User: What does the starting design look like, and how does it sit on its target?
The target is the Lactobacillaceae phage tail assembly chaperone, TAC: MSKVLGFKSFTLPINGKDEKFSFNMRFSELLDEFVKGTNNGITFEVGLKMVMSKLIMEESPIALRDILLVANHAVGGKLTVKTLNDYFEEDGTDLDALSQMVITNLEETRFTSKVVAAVQKQAAAQ
The binder is a nanobody, numbered sequentially along its chain: QVQLQESGGGLVQAGGSLRLSCAASGNTRRLFVMGWYRQAPGKEREFVAAIFTGGGTRYADSVKGRFTISRDNAKNTVYLQMNSLKPEDTAVYYCASNFGIYWGQGTQVTVSS

Predicted starting complex, target first:
Amino acid sequence: MSKVLGFKSFTLPINGKDEKFSFNMRFSELLDEFVKGTNNGITFEVGLKMVMSKLIMEESPIALRDILLVANHAVGGKLTVKTLNDYFEEDGTDLDALSQMVITNLEETRFTSKVVAAVQKQAAAQ
Amino acid sequence: QVQLQESGGGLVQAGGSLRLSCAASGNTRRLFVMGWYRQAPGKEREFVAAIFTGGGTRYADSVKGRFTISRDNAKNTVYLQMNSLKPEDTAVYYCASNFGIYWGQGTQVTVSS
Repeated sequence: MSKVLGFKSFTLPINGKDEKFSFNMRFSELLDEFVKGTNNGITFEVGLKMVMSKLIMEESPIALRDILLVANHAVGGKLTVKTLNDYFEEDGTDLDALSQMVITNLEETRFTSKVVAAVQKQAAAQ
Repeated sequence: QVQLQESGGGLVQAGGSLRLSCAASGNTRRLFVMGWYRQAPGKEREFVAAIFTGGGTRYADSVKGRFTISRDNAKNTVYLQMNSLKPEDTAVYYCASNFGIYWGQGTQVTVSS
């Protein structure tokens, strides 16, 4: 059980296909590129903290979507913003459950857990 | 620290029904989605059905109208009611949580023609 947490991947059934997602090292690289496109010169930790704050503190569906998009591309997926937006709008999709699943996964993944814990501690102090 | 245990697999004739169960134990408060996947010999694992904490459900197109996923919150158990079974449904069925973060060991379902 605990050893499943060191390297995690999951799938979502999107348009009849089991699309893969992972919060691996490639996810960290791609997320770093993503956040630097809008905030030149920031570190990975700062960028991840910004995205996690939007997800946890603002409950942003856009942050959720962007995290999922990067996690899909991290395993060679080809999902687009449009496809994820359509998926979020489908009946039966529970965005609150997806957000909690993603947060829990990031809490339990070696590359992201420290940053997520810091954001959660900050959120509890406010 | 989640264990998933499937039960209810077996041999059934085409057109028949079977009900799979998946009991979750351990730190179950972090299970936001429970579901089923299946894998036939020589094929990739495929999604079958999922149920979210809020009660929403999702099904693969190939099983819509024939399979029903449900949850007993008091028992932390998820069920897959499989009706109108076809030989193409023959596979090992795996319980999974959070879309594949935790997995059971699988239960064989064989549908004879």

Expert: All structures and outcomes here are computed, with each effect judged by comparing modelled interfaces rather than by measurement. The binder's CDR3 lies along the target strand from Lys8 to Pro13, while CDR1 and CDR2 rest on the helix around Met101. CDR2 also reaches the target's Glu90–Asp94 loop. This design is the first reference, the running best against which replacements are compared.

User: What does F32P+F99L do? Binder Phe32 rests on target Ala97, Gln100 and Met101, and Phe99 on Phe10–Pro13 and Met101.

Expert: It comes out behind in the prediction, with no reliable pose. Removing both aromatic rings may cost nonpolar contact.

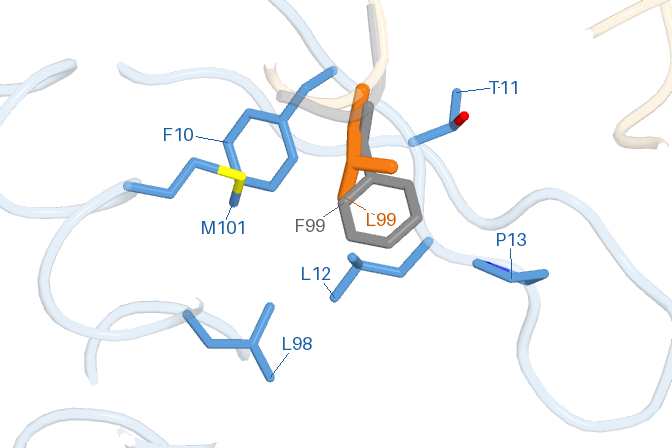
F99L overlaid on the earlier pose near target Phe10–Pro13 and Met101, with the old side chain gray, the new one orange and target residues blue. Only one of the repeated predictions is pictured each time, with dashes for its possible hydrogen bonds; the discussion ignores those that don't recur across predictions.

User: And V33L+R58N? Binder Val33 has no steady contact, while Arg58 forms a salt bridge with target Glu90 and a hydrogen bond to Thr93.

Expert: Predicted affinity is lower, and the binder's placement is uncertain. Neutral asparagine cannot form that salt bridge, which may contribute.

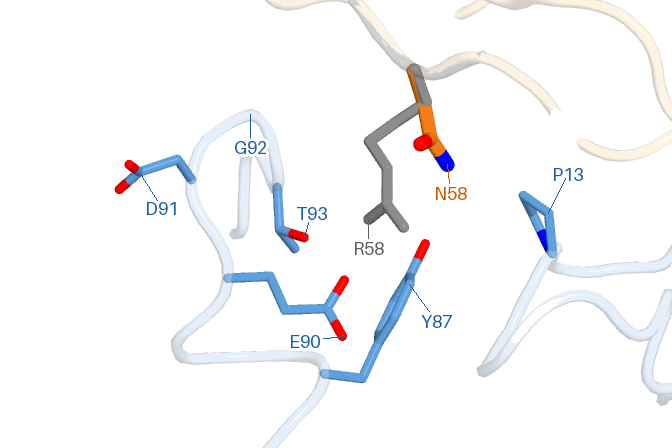
R58N overlaid on the earlier pose near target Glu90 and Thr93.

User: What about F32Y+N98F? Binder Phe32 and Asn98 both touch target Met101.

Expert: This is predicted to impair binding. Both side chains grow, but without a trustworthy pose the cause stays open.

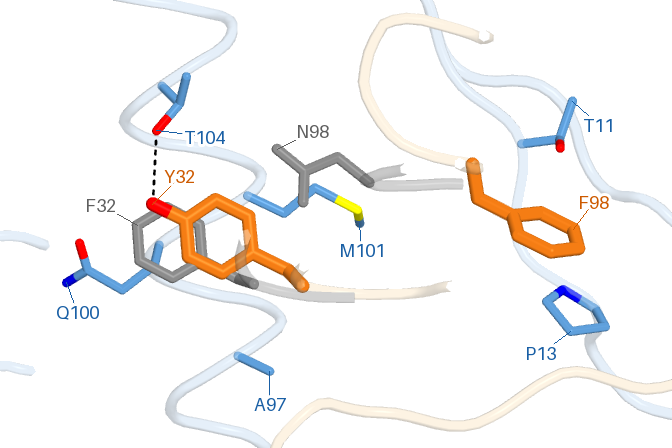
F32Y+N98F with target Thr11, Pro13, Gln100 and Met101.

User: Next is G100R+Y102F. Binder Gly100 grazes target Ser9, and Tyr102 brushes Lys8 and Glu108.

Expert: The pair is predicted to be damaging, and no convincing arrangement emerges. Arginine might crowd the strand or repel target Lys8.

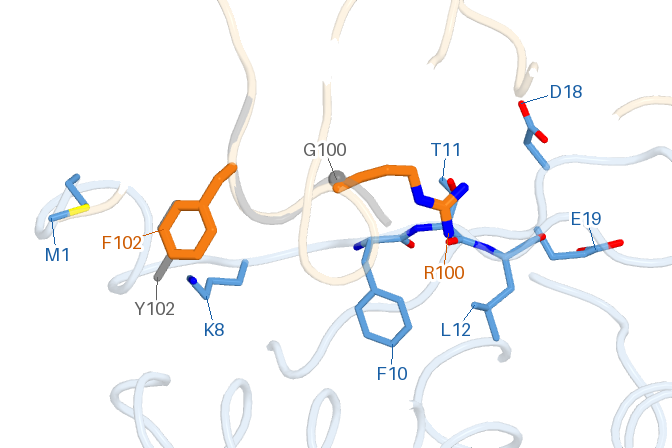
G100R+Y102F overlaid on the earlier pose near target Lys8 and Phe10–Leu12.

User: How does F99W+Y102W fare? Binder Phe99 lies against the strand and bonds to target Thr11 backbone to backbone; Tyr102 is peripheral.

Expert: It also comes out behind in the prediction, without a dependable pose. The larger rings may not fit. The starting design remains the reference.

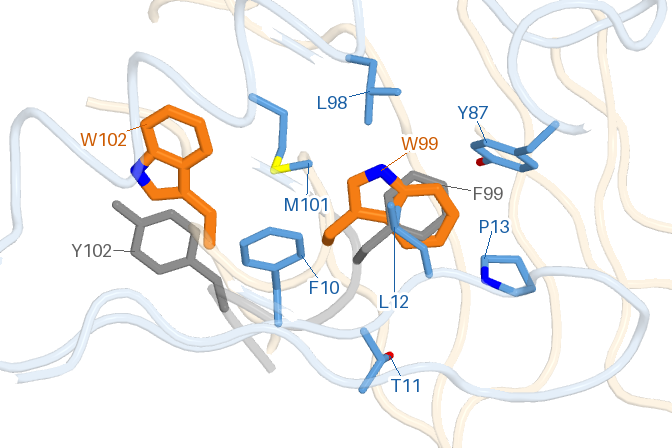
F99W+Y102W with target Phe10–Pro13 and Met101.

User: And N98F+F99D? Binder Asn98 touches target Met101, and Phe99 holds the strand at Thr11.

Expert: This is predicted to improve binding and becomes the reference. The pose shifts: binder Phe98 takes over the backbone bond to target Thr11 and packs against Thr11 and Pro13. Binder Asp99 rests on target Met101 and hydrogen-bonds to Asn105. Binder Arg30 now pairs with target Glu108 instead of Glu107, close to the like-charged Lys8, and Tyr37 loses its bond to target Thr11.

The ring effectively moves one position along CDR3, leaving a polar neighbor facing the helix. Since N98F also appears in a losing design, the benefit may depend on the combination.

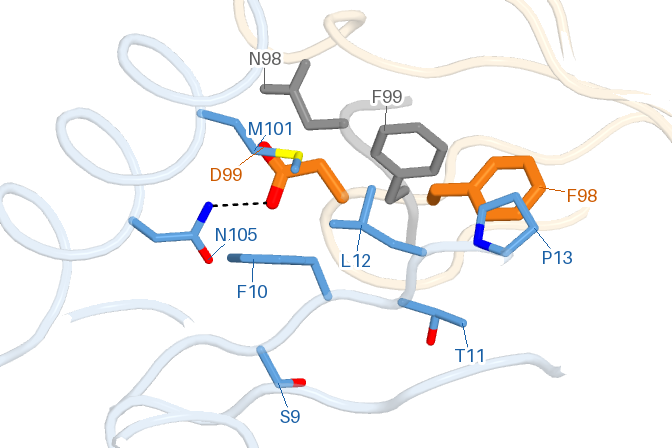
N98F+F99D with target Thr11, Pro13, Met101 and Asn105.

User: What about R30K+D99N? Binder Arg30 contacts target Thr104 and Glu108, and both it and Asp99 hydrogen-bond to Asn105.

Expert: The pair is predicted to be tolerated, scarcely changing the result, so the reference stays. Binder Lys30 keeps the salt bridge to target Glu108 but loses the Asn105 bond, which Asn99 retains. That suggests position 99 can work without a negative charge.

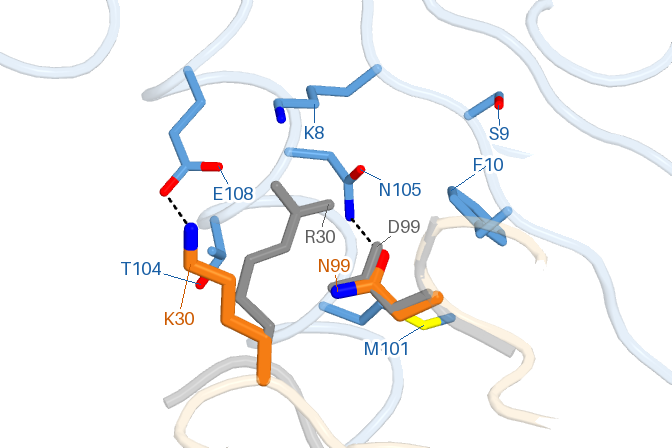
R30K+D99N with target Lys8, Thr104, Asn105 and Glu108.

User: And F52H+G56T? Binder Phe52 lies on target Thr93, Asp94, Ala97 and Leu98, while Gly56 skims Gly92.

Expert: Predicted affinity is much lower, and the docking is unresolved. Histidine may be too polar for this patch, or threonine may strain CDR2.

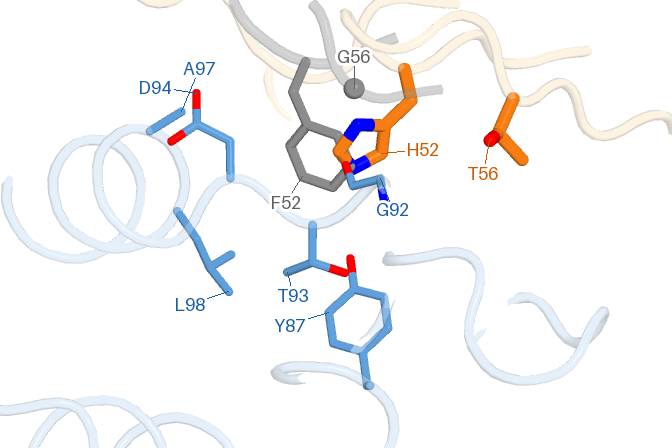
F52H+G56T with target Gly92–Asp94, Ala97 and Leu98.

User: What happens with F32V+I101S? Binder Phe32 now covers target Gln100, Met101 and Thr104, and Ile101 touches Thr11.

Expert: It comes out far behind in the prediction, with no credible pose. Both replacements remove nonpolar surface, plausibly loosening the hold on helix and strand together.

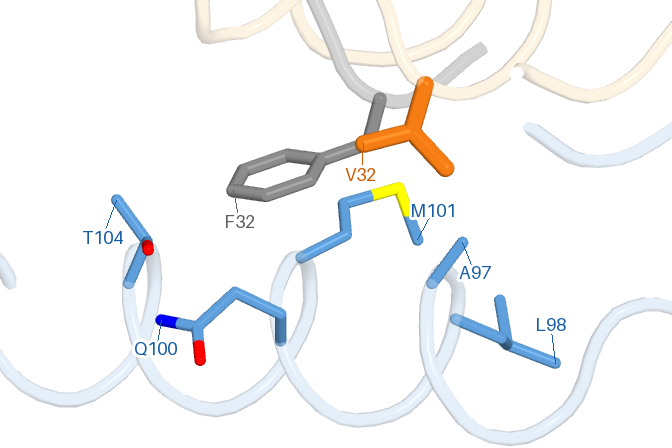
F32V with target Gln100, Met101 and Thr104.

User: How about V33L+F52W? Binder Val33 now touches target Met101, and Phe52 sits where the loop meets the helix, on Thr93, Asp94, Ala97 and Leu98.

Expert: The pair is predicted to be advantageous and is carried forward as the reference. Binder Trp52 gives up target Thr93, keeps the other contacts and adds Leu12 and Met101, while Leu33 only brushes target Leu12 and Pro13. The larger ring probably helps by spanning strand and helix, though neither replacement is isolated.

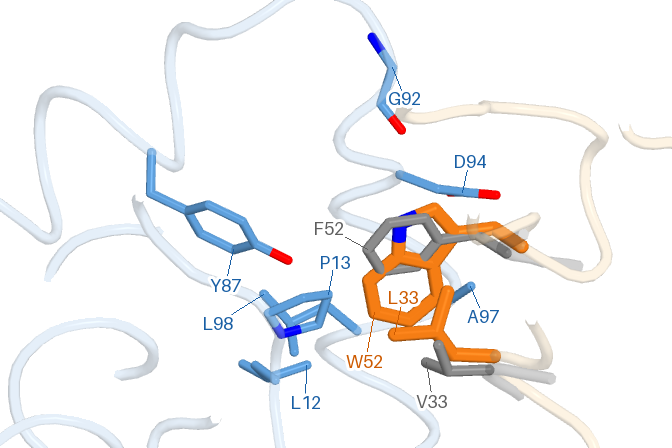
V33L+F52W with target Leu12, Pro13, Asp94, Ala97 and Leu98.

User: And D99G+Y102K? Binder Asp99 touches target Met101 and bonds to Asn105; Tyr102 has no steady partner.

Expert: This is predicted to impair binding severely. Binder Gly99 makes only glancing contacts, and Lys102 finds no stable partner. The bond to target Asn105 disappears, as does a backbone bond between binder Gly100 and target Ser9, suggesting that position 99 helps align CDR3.

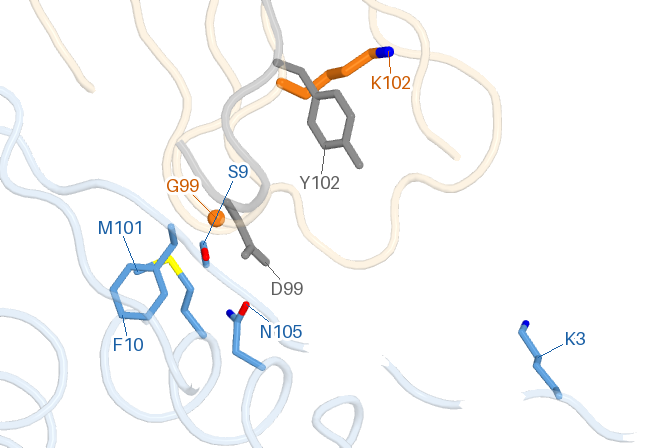
D99G+Y102K with target Ser9, Phe10, Met101 and Asn105.

User: What does R58K do? Binder Arg58 forms a salt bridge with target Glu90.

Expert: It comes out ahead in the prediction and becomes the reference. Binder Lys58 keeps that bridge, packs against target Gly92 and Thr93, and hydrogen-bonds to Thr93. The slimmer side chain seems to fit this loop more closely while preserving the positive charge.

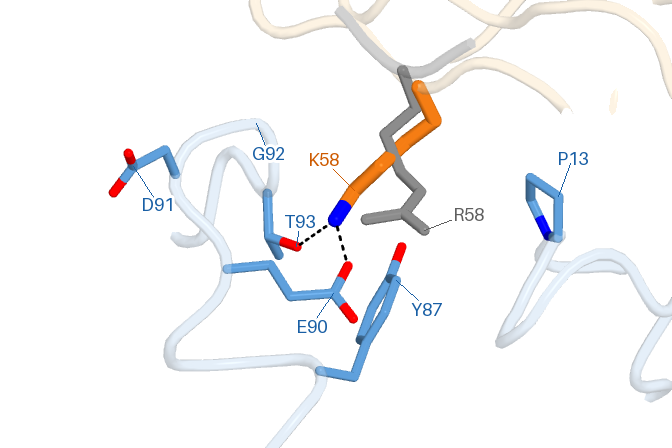
R58K with target Glu90, Gly92 and Thr93.

User: And L33F+G56P? Binder Leu33 lightly touches target Leu12 and Pro13, and Gly56 grazes Gly92.

Expert: Predicted affinity is far lower. Yet binder Phe33 packs against target Leu12 and Pro13, and Pro56 against Gly92 and Asp94. Binder Arg29 does lose a salt bridge to target Glu108, but the contacts hardly explain so large a drop. Crowding or backbone strain is possible.

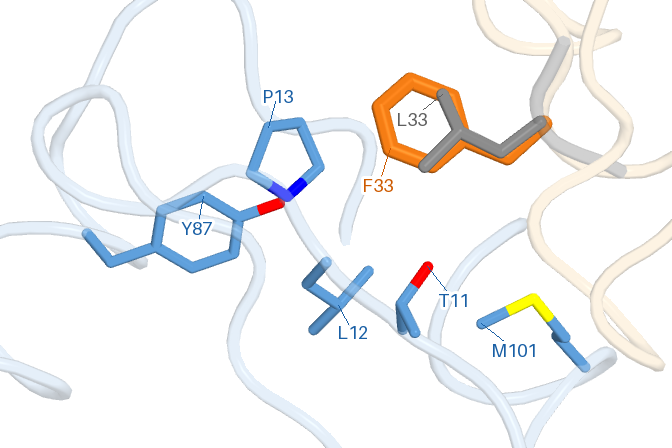
L33F with target Leu12, Pro13 and Met101.

User: What about D99S alone? Binder Asp99 still meets target Met101 and Asn105.

Expert: It is predicted to be damaging. Binder Ser99 barely reaches either residue, and Gly100 again loses its backbone bond to target Ser9. Though polar, serine appears too short to bond to target Asn105.

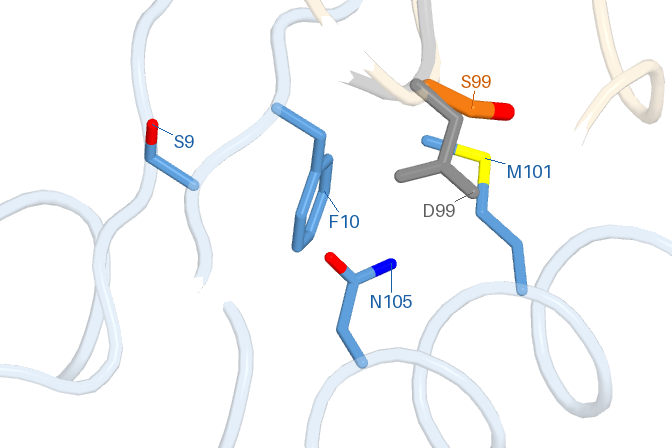
D99S with target Ser9, Phe10, Met101 and Asn105.

User: And T57P+D99Q? Binder Thr57 skims target Gly92, while Asp99 holds Met101 and Asn105.

Expert: This design comes out behind in the prediction. Binder Pro57 still only skims the loop. Binder Gln99 bonds to target Asn105 and the Ser9 backbone but no longer packs on Met101, and Ile101 loses contact with target Phe10 and Thr11. Glutamine's extra length may displace CDR3, although proline could also contribute.

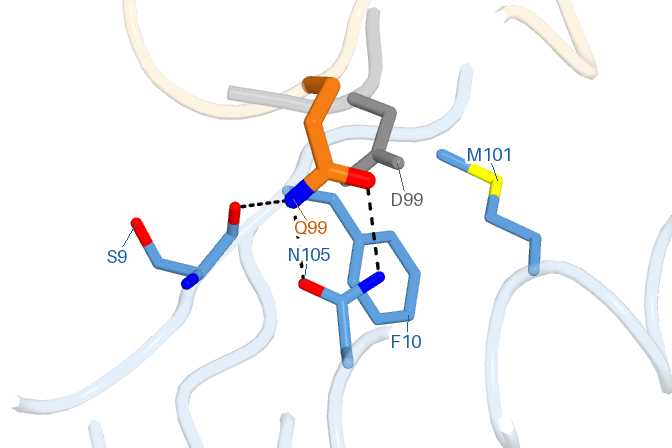
D99Q with target Ser9, Phe10, Met101 and Asn105.

User: What does R30G do? Binder Arg30 pairs with target Glu108 and sits near the positively charged Lys8.

Expert: It is predicted to impair binding greatly. Binder Gly30 has no lasting contact, and Gly100 loses its bond to target Ser9. The salt bridge apparently outweighs any repulsion from target Lys8, and glycine may also loosen CDR1.

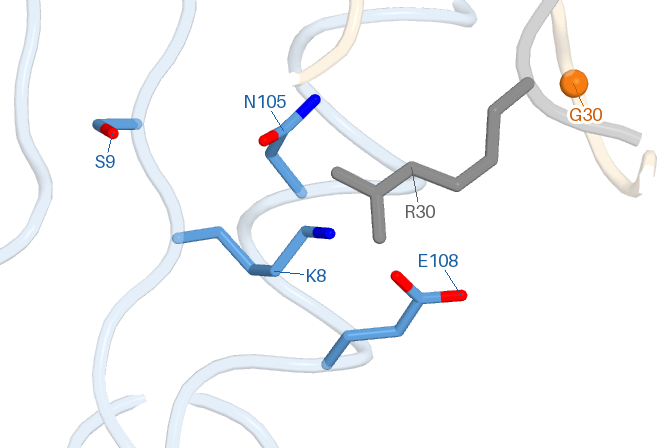
R30G with target Lys8, Ser9, Asn105 and Glu108.

User: And G56R+F98Y? Binder Gly56 lies beside target Gly92, and Phe98 packs against Thr11 and Pro13 while bonding to the Thr11 backbone.

Expert: It comes out far behind in the prediction, with no well-defined pose. Tyrosine's hydroxyl may not suit the strand contact, or CDR2 may need its glycine.

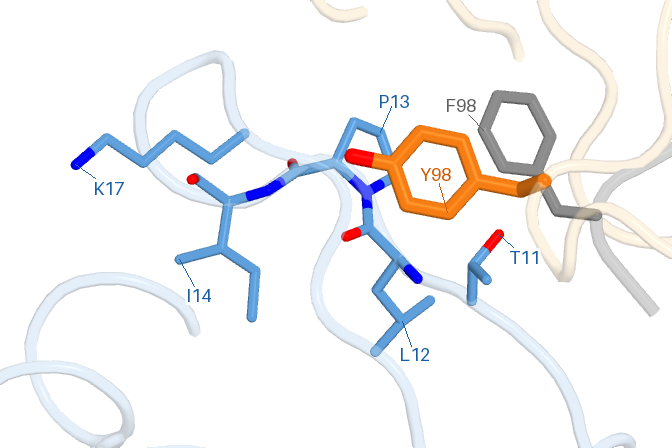
F98Y overlaid on the earlier pose near target Thr11–Ile14.

User: Which design is best overall?

Expert: The one carrying V33L+F52W+R58K+N98F+F99D. It comes out far ahead of the start in the prediction, though its modelled interface is only moderately certain.
Its sequence is: QVQLQESGGGLVQAGGSLRLSCAASGNTRRLFLMGWYRQAPGKEREFVAAIWTGGGTKYADSVKGRFTISRDNAKNTVYLQMNSLKPEDTAVYYCASFDGIYWGQGTQVTVSS

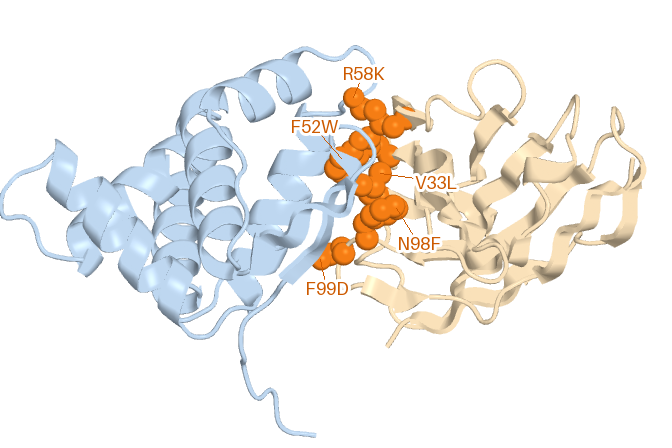
The final complex, with the target pale blue, the binder pale orange and side chains that differ from the start as orange spheres.

User: What does this target want from a binder?

Expert: The predictions favor aromatic cover across the strand and helix: binder Phe98 on target Thr11 and Pro13, Trp52 linking target Leu12 to Ala97, Leu98 and Met101, and Phe32 on target Gln100, Met101 and Thr104. Binder Phe47 and Ile101 add nonpolar contact with the strand, and positions 98 and 100 make backbone bonds to target Thr11 and Ser9.

Around this core, they favor positive charges facing the target's glutamates: lysine at binder position 58 for Glu90, and arginine at 29 and 30 for Glu108, with lysine apparently acceptable at 30. Binder position 99 suits aspartate, or probably asparagine, sized to rest on target Met101 while bonding to Asn105.

They disfavor shortening position 99 or removing the side chain at 30. Replacing Phe32 or Gly56, or putting histidine at 52, also looks best avoided, although that evidence comes only from paired replacements.